# Editing an antibody against a DUF2007 domain-containing protein

The target is a DUF2007 domain-containing protein from Bacteroidota.

Target sequence: MEGWTCIFTTNHLHEAELIKGMLEEHQIMAITVNKQDSVYLIGEVELYVQVDEAFLAMQIINKLNRE

Starting antibody Fv, with heavy (HC) and light (LC) chains each numbered sequentially: VH: EVQLVESGGGLVQPGGSLRLSCAASGFTISSSVIHWVRQAPGKGLEWIGEIWPKFDYINVHEKFKDRFTISVDKAKNSAYLQMNSLRAEDTAVYYCTRDPVTPTRAFVFDVWGQGTLVTVSS VL: DIQLTQSPSSLSASVGDRVTITCRASESNKKIPFNLLQWYQQKPGKAPKLLIYAASNLYSGVPSRFSGSGSGTDFTLTISSLQPEDFATYYCQQWDGYETFGQGTKLEIK

The predicted pose of the binder on its target:
């Protein structure tokens, strides 16, 4: 996608959706791209943000999204 | 002009306590991540911890967590490093530095104070 | 923890020389999908100054003779034509849950 970059990858759709929700709470638009097989759910789910928000998004994900 | 100025360093006995200050000017301290980094004489740089006041986020390295705490006073536009139970190996120049957390630059230290010397000796 | 090891620990060079300093990470950063490796210059008695961010981006006001490259675990800082004011110690730095610095490379001018 032009002007967008992948900042998070997971095998679990719900994890991508939680991270997307967190980014949107901080006014960062995020797009989920589900590359998983529809039958076996094998593959990756990718999360994209605009390139000019990538560093802020990564700070938020890595510091505020604690396990 | 963006500046950070450390103060509060000096000579302290082992077991003592000291509070370092980091005064910011030319920017609002709560909009950035403020880090503390130290450098023992003749040695390299050692990260202590960080505070991101906008999100009430503090992360102090496990090595220091039991003796050092980081705080901010937004009204004074300043960050602080409280050091307790000081040891000889804590002798160093202490710097505060800024990660400006812009959309295109993060995880970098673009502004540094000039440092304040802490000497822990009998 | 990712450890950053710089090579060489020290070197001497003449004005006009091309100098290359390396920084090796003990493993690739798995938390950040970009090469977020920084380079700093520190002169005696002074605070460090940012030179290069995100492996290859020249910070504002830094002379164009400085450049950075690398990815994954292997990164380099290059000074294309050494000047007398480049006498300093150079540090690499990366975030991986904690901030980590290399041990430093002391550059002496012959």
């Amino acid at each position: 996608m032009e002007g967008w970059t992948c900042i998070f990858t997971t095998n679990h759709l719900h994890e991508a959706e939680l991270i997307k929700g967190m980014l949107e709470e901080h006014q960062i638009m995020a797009i989920t791209v589900n590359k998983q097989d529809s039958v076996y759910l094998i593959g990756e789910v990718e999360l994209y943000v605009q390139v000019d928000e990538a560093f802020l998004a990564m700070q938020i994900i890595n510091k505020l999204n604690r396990e | 002009e963006v500046q950070l100025v450390e103060s509060g360093g000096g000579l302290v006995q082992p077991g003592g306590s000291l509070r370092l200050s980091c005064a910011a000017s030319g920017f609002t301290i709560s909009s950035s991540v403020i880090h503390w980094v130290r450098q023992a004489p003749g040695k390299g740089l050692e990260w202590i911890g960080e505070i991101w006041p906008k999100f009430d986020y503090i992360n102090v390295h496990e090595k220091f967590k039991d003796r050092f705490t980081i705080s901010v006073d937004k009204a004074k536009n300043s960050a602080y490093l409280q050091m307790n139970s000081l040891r000889a190996e804590d002798t160093a120049v202490y710097y505060c530095t800024r990660d400006p957390v812009t959309p295109t630059r993060a995880f970098v230290f673009d502004v540094w104070g000039q440092g304040t010397l802490v000497t822990v000796s009998s | 923890d990712i450890q950053l090891t710089q090579s060489p620990s020290s070197l001497s060079a003449s004005v006009g020389d091309r100098v290359t300093i390396t920084c090796r990470a003990s493993e690739s950063n798995k938390k950040i999908p970009f090469n977020l490796l920084q380079w700093y210059q520190q002169k005696p008695g002074k605070a460090p100054k940012l030179l290069i961010y995100a492996a290859s981006n020249l910070y504002s006001g830094v002379p164009s003779r400085f450049s950075g490259s690398g990815s994954g675990t292997d990164f380099t800082l290059t000074i294309s034509s050494l000047q007398p004011e480049d006498f300093a110690t150079y540090y690499c730095q990366q975030w991986d849950g904690y901030e980590t610095f290399g041990q430093g490379t002391k550059l002496e001018i012959k």

Every structure and outcome here is a prediction, and nothing has been measured.

## HC D99E

What does a slightly longer acid do in CDR-H3?

Result: The candidate ranks better and becomes the template. HC Glu99 keeps the aspartate's hydrogen bond to target Gln59 and adds a salt bridge to target Lys63, probably thanks to its extra reach. The neighbouring HC Pro100 gains a backbone hydrogen bond to Gln59.

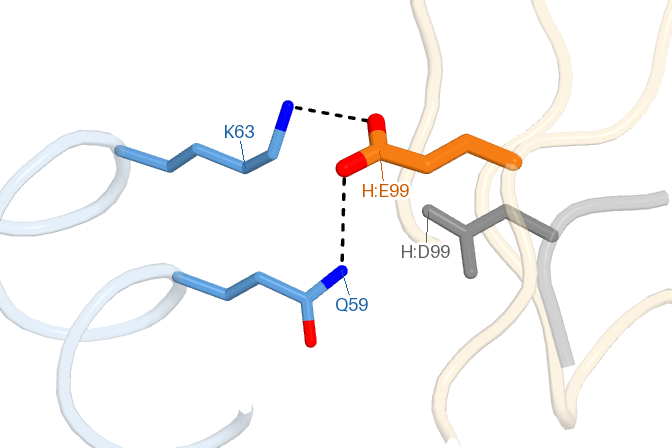
HC D99E with target Gln59 and Lys63, showing the old side chain in gray, the new in orange and target residues in blue. Here and below, any dashes link polar atoms that lie close in one sampled model; a bond that most other predictions lack is treated as absent in the text.

## HC T102S

Does removing a methyl group further along CDR-H3 matter?

Result: The predicted effect is positive, and the edit is kept. Threonine and serine both only graze target Phe55, so the contacts leave the gain unexplained.

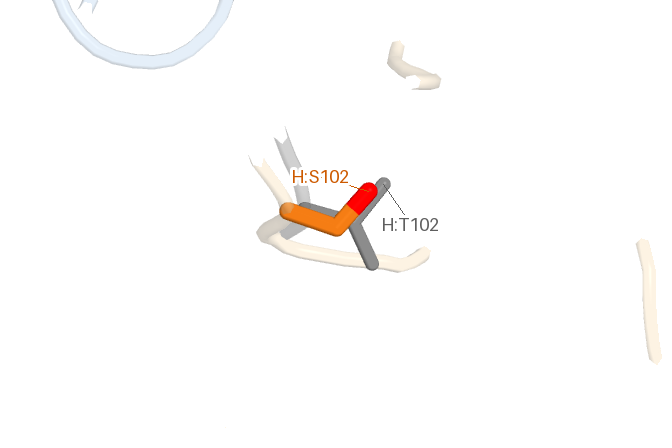
HC T102S, with no target residue near enough to draw.

## HC F55N + HC E99Q + LC K31L

What happens when CDR-H2 loses a ring while CDR-H3 and CDR-L1 each lose a charge?

Result: The candidate is far inferior by the score, with no reliable binding pose. In the template, HC Phe55 rests against target His26 and Leu64, HC Glu99 pairs with target Lys63, and LC Lys31 makes a backbone hydrogen bond to target Asn62. Asparagine offers little nonpolar surface and glutamine cannot form a salt bridge, but the blame cannot be divided.

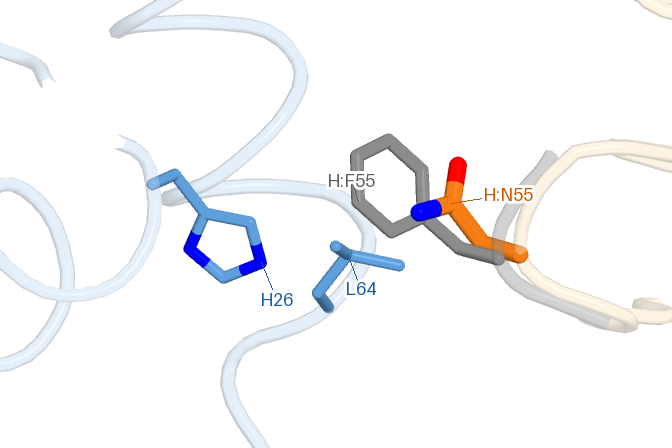
HC F55N overlaid on the template's pose, with target His26 and Leu64.

## HC Y57L + LC F34Y

How does leucine in CDR-H2 fare alongside an added hydroxyl in CDR-L1?

Result: The pair ranks worse and is dropped. LC Tyr34 keeps target Met58 and gains packing and a hydrogen bond with target Thr5. HC Leu57 still touches target Lys63 but loses the tyrosine's contact with target Leu64, which may outweigh that gain.

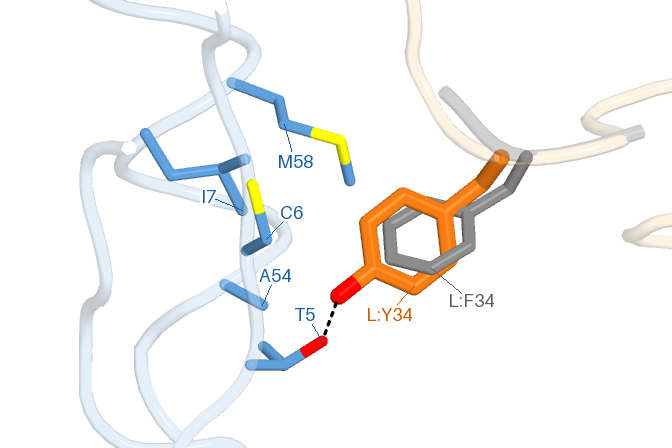
LC F34Y with target Thr5, Cys6, Ile7, Ala54 and Met58.

## HC A106T

Is there room for a branched side chain at this CDR-H3 position?

Result: The edit is predicted to be very damaging, and the model cannot place the antibody with confidence. HC Ala106 sits against target Phe55 and Gln59, in a space that is probably too tight for threonine.

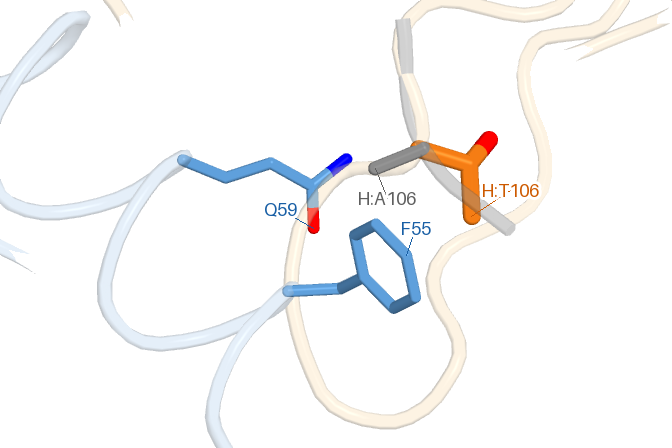
HC A106T overlaid on the template's pose, with target Phe55 and Gln59.

## HC F55I

Can an aliphatic side chain replace the CDR-H2 phenylalanine?

Result: This candidate ranks far worse, and its pose is uncertain. Isoleucine is hydrophobic too, so the patch formed by target His26 and Leu64 seems to need the flat face or the reach of a ring.

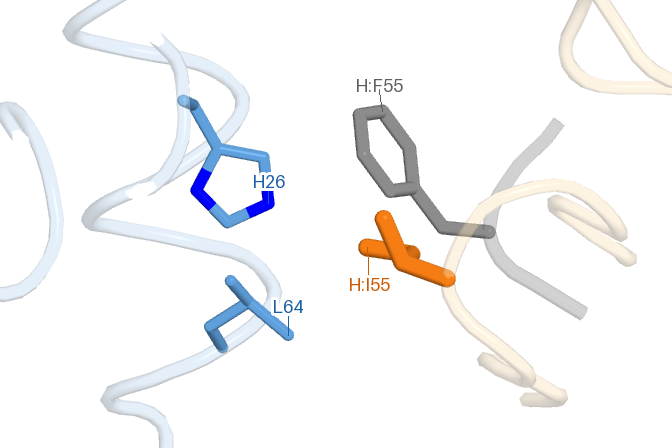
HC F55I with target His26 and Leu64.

## HC F55Y + LC L36P

What about tyrosine at that position, together with proline in CDR-L1?

Result: The pair is predicted to be tolerated, ranking about level, and the template stays. HC Tyr55 preserves the contacts with target His26 and Leu64. LC Pro36 gives up the leucine's contact with target Phe55, but LC Phe34 picks that residue up, perhaps compensating.

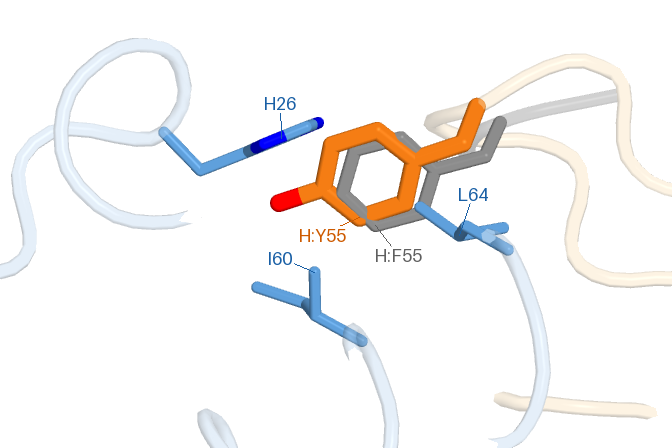
HC F55Y with target His26, Ile60 and Leu64.

## HC E99Y

Can an aromatic residue stand in for the CDR-H3 glutamate?

Result: The predicted effect is strongly negative, and no dependable pose emerges. Tyrosine cannot reproduce the salt bridge to target Lys63, and its bulk may also disturb the hydrogen bonding at target Gln59.

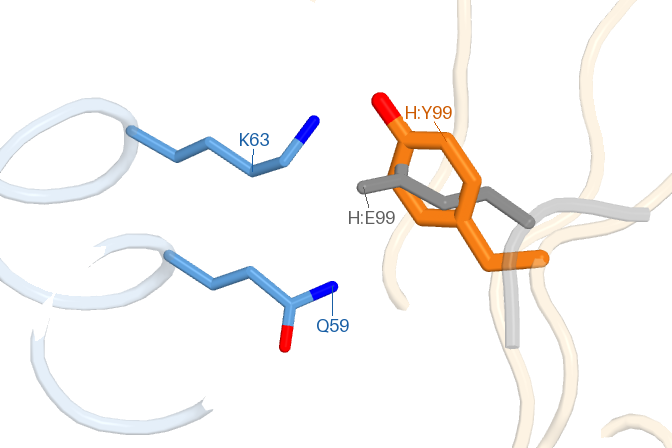
HC E99Y overlaid on the template's pose, with target Gln59 and Lys63.

## HC V33A + HC Y57F + HC S102K

What follows from trimming side chains in CDR-H1 and CDR-H2 while adding lysine to CDR-H3?

Result: These edits are expected to hurt badly, leaving the binding mode unresolved. In the template, HC Tyr57 lies against target Lys63 and Leu64, while HC Val33 and HC Ser102 only brush target Lys63 and Phe55, respectively. The lysine is the biggest chemical change, but the contacts single out no culprit.

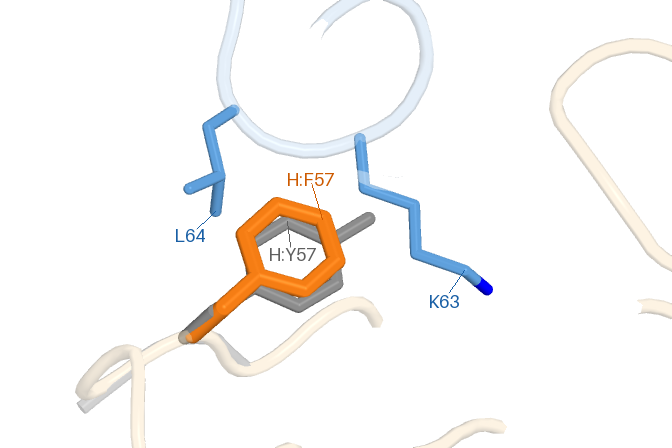
HC Y57F overlaid on the template's pose, with target Lys63 and Leu64.

## HC F55Y + HC Y57T + LC K31L

How do tyrosine and threonine in CDR-H2 combine with leucine in CDR-L1?

Result: The candidate is superior by the score, and all three edits enter the template. HC Tyr55 holds target His26 and Leu64, while HC Thr57 keeps Leu64 and releases target Lys63. HC Val33 and HC Glu50 now press against Lys63, and HC Asn59 hydrogen-bonds to its backbone. LC Leu31 loses the backbone hydrogen bond to target Asn62.

The smaller threonine may let its neighbours close around Lys63, though no edit can be credited alone.

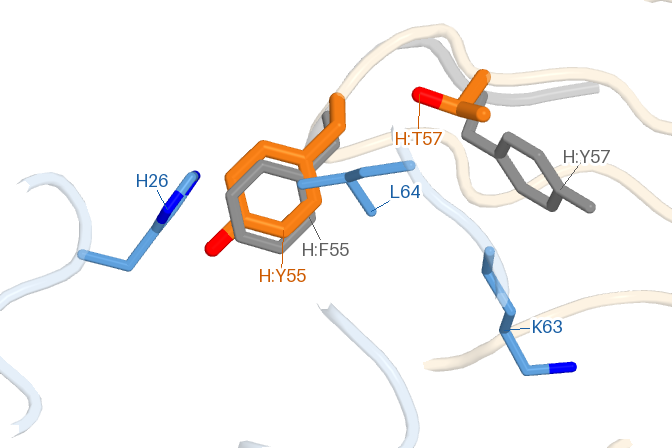
HC F55Y + HC Y57T with target His26, Lys63 and Leu64.

## HC T57K

Does a long, positive side chain suit this CDR-H2 position?

Result: The candidate ranks far worse. HC Lys57 keeps target Leu64, reaches target Lys63 and hydrogen-bonds to the backbone of target Arg66. These added contacts bring a positive charge near two basic residues, so repulsion is a plausible cause.

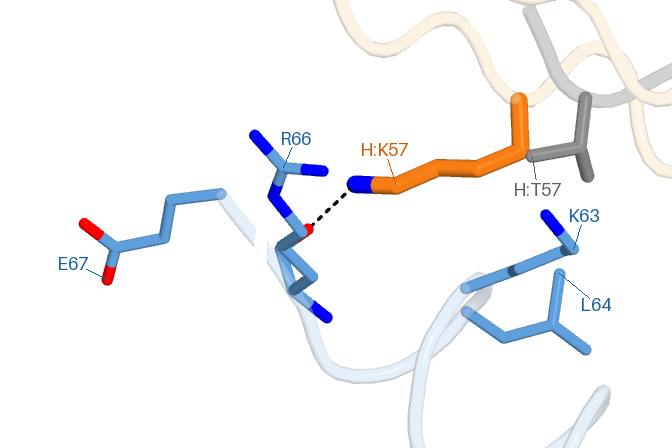
HC T57K with target Lys63, Leu64, Arg66 and Glu67.

## HC V101L + LC I32G + LC E99D

What if a CDR-H3 side chain grows while two light-chain side chains shrink?

Result: The predicted effect is sharply negative, without a trustworthy pose. In the template, HC Val101 skims target Leu56 and Gln59, LC Ile32 leans on target Met58, and LC Glu99 lies at the fringe of target Lys63. Crowding, lost packing or the shorter acid could each contribute.

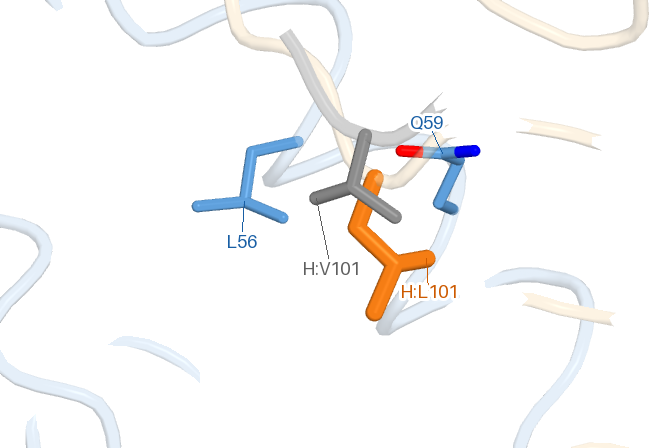
HC V101L with target Leu56 and Gln59.

## LC I32G + LC Y98G

What does glycine do in both CDR-L1 and CDR-L3?

Result: The pair is predicted to be advantageous and is carried forward. LC Gly32 only grazes target Met58, and LC position 98 stays marginal to target Arg66. LC Pro33 loses its hold on target Ile7 and Met58, but HC Phe107, LC Phe34 and LC Trp95 gain contacts with target Asn62, Phe55 and Lys63, respectively.

Removing bulk may let these rings settle closer. The outcome also suggests that LC I32G alone did not sink the previous candidate.

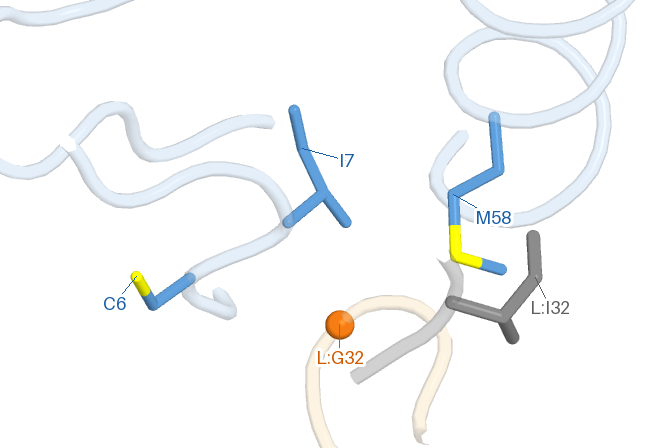
LC I32G with target Cys6, Ile7 and Met58, the earlier binder overlaid on the candidate's pose.

## HC I58H + HC A106K + LC P33Y

How does the interface respond to histidine in CDR-H2, lysine in CDR-H3 and tyrosine in CDR-L1?

Result: The combination is predicted to be highly damaging, and the antibody's placement becomes doubtful. HC Ile58 and LC Pro33 make little or no target contact in the template. Lysine in the snug site of HC Ala106, against target Phe55 and Gln59, is the likeliest problem, given that even threonine fares badly there.

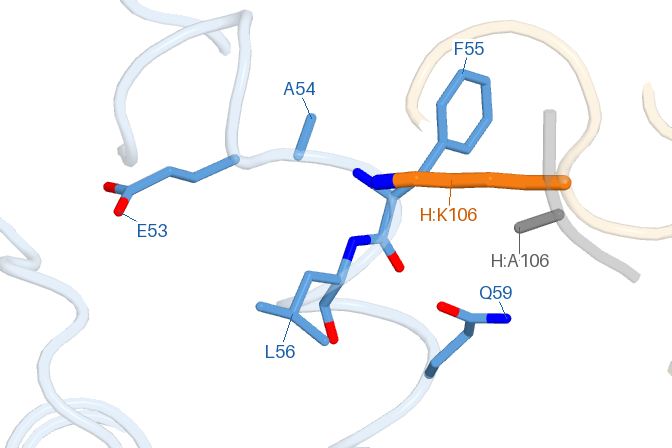
HC A106K overlaid on the template's pose, with target Glu53, Ala54, Phe55, Leu56 and Gln59.

## HC E50D + HC N59Y + LC L36T

What comes of a shorter acid and an added ring in CDR-H2, plus threonine in CDR-L1?

Result: By the score, the candidate is far inferior. HC Asp50 forms salt bridges with target Lys63 and Arg66 but no longer packs against Lys63. HC Tyr59 keeps Arg66 yet loses the hydrogen bond to the Lys63 backbone, and LC Thr36 lets go of target Phe55. New hydrogen bonds elsewhere, to target His26 and Gln59, apparently cannot offset the looser fit.

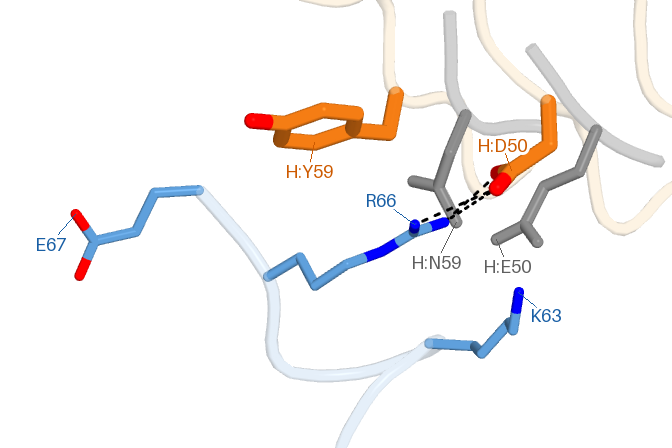
HC N59Y + HC E50D with target Lys63, Arg66 and Glu67.

## HC Y55L + HC I58Y + LC G32M

What happens with leucine and tyrosine in CDR-H2 and methionine in CDR-L1?

Result: The set is expected to hurt greatly and is discarded. HC Leu55 keeps target Leu64 but loses target His26, consistent with a preference for a ring. Neither HC Tyr58 nor LC Met32 makes a lasting contact. HC Trp52 also slips off target Leu64, and LC Phe34 and LC Leu36 off target Phe55.

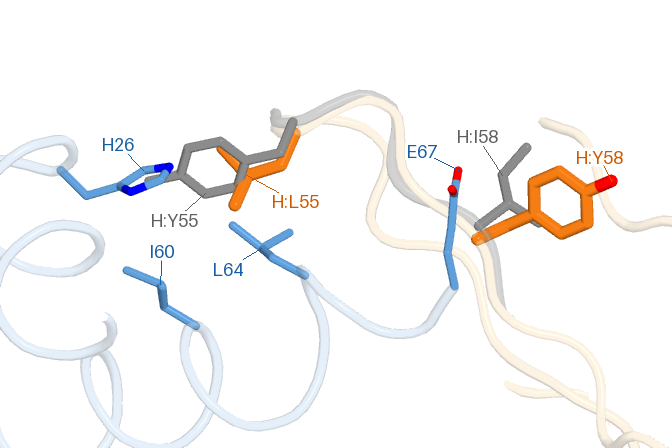
HC Y55L + HC I58Y with target His26, Ile60, Leu64 and Glu67.

## What the predictions favor

The best design carries HC F55Y + HC Y57T + HC D99E + HC T102S + LC K31L + LC I32G + LC Y98G. It ranks far better than the start, and its interface is confidently modelled.

Final sequence: VH: EVQLVESGGGLVQPGGSLRLSCAASGFTISSSVIHWVRQAPGKGLEWIGEIWPKYDTINVHEKFKDRFTISVDKAKNSAYLQMNSLRAEDTAVYYCTREPVSPTRAFVFDVWGQGTLVTVSS VL: DIQLTQSPSSLSASVGDRVTITCRASESNKLGPFNLLQWYQQKPGKAPKLLIYAASNLYSGVPSRFSGSGSGTDFTLTISSLQPEDFATYYCQQWDGGETFGQGTKLEIK

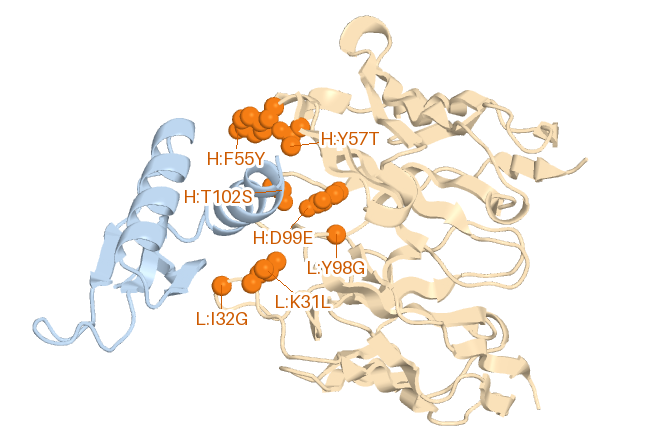
The final complex, with the target in pale blue, the binder in pale orange and side chains that differ from the start as orange spheres.

The predictions favor a close fit around the target helix that carries Phe55, Gln59 and Lys63. Target Lys63 pairs with glutamates at HC 50 and HC 99, the latter also hydrogen-bonding to target Gln59, while HC Asn59 meets the Lys63 backbone. HC Trp52, HC Phe107 and LC Trp95 surround it with aromatic surface, and LC Phe34 and LC Leu36 cover target Phe55.

HC 55 appears to need phenylalanine or tyrosine against target His26 and Leu64, and HC 106 is best left as alanine. Serine is favored at HC 102. Threonine at HC 57 and glycines at LC 32 and LC 98 also do well, though only tested in combinations.

The changes to avoid are losing the ring at HC 55 or the acid at HC 99, enlarging HC 106, and placing a positive charge at HC 57, near target Lys63 and Arg66.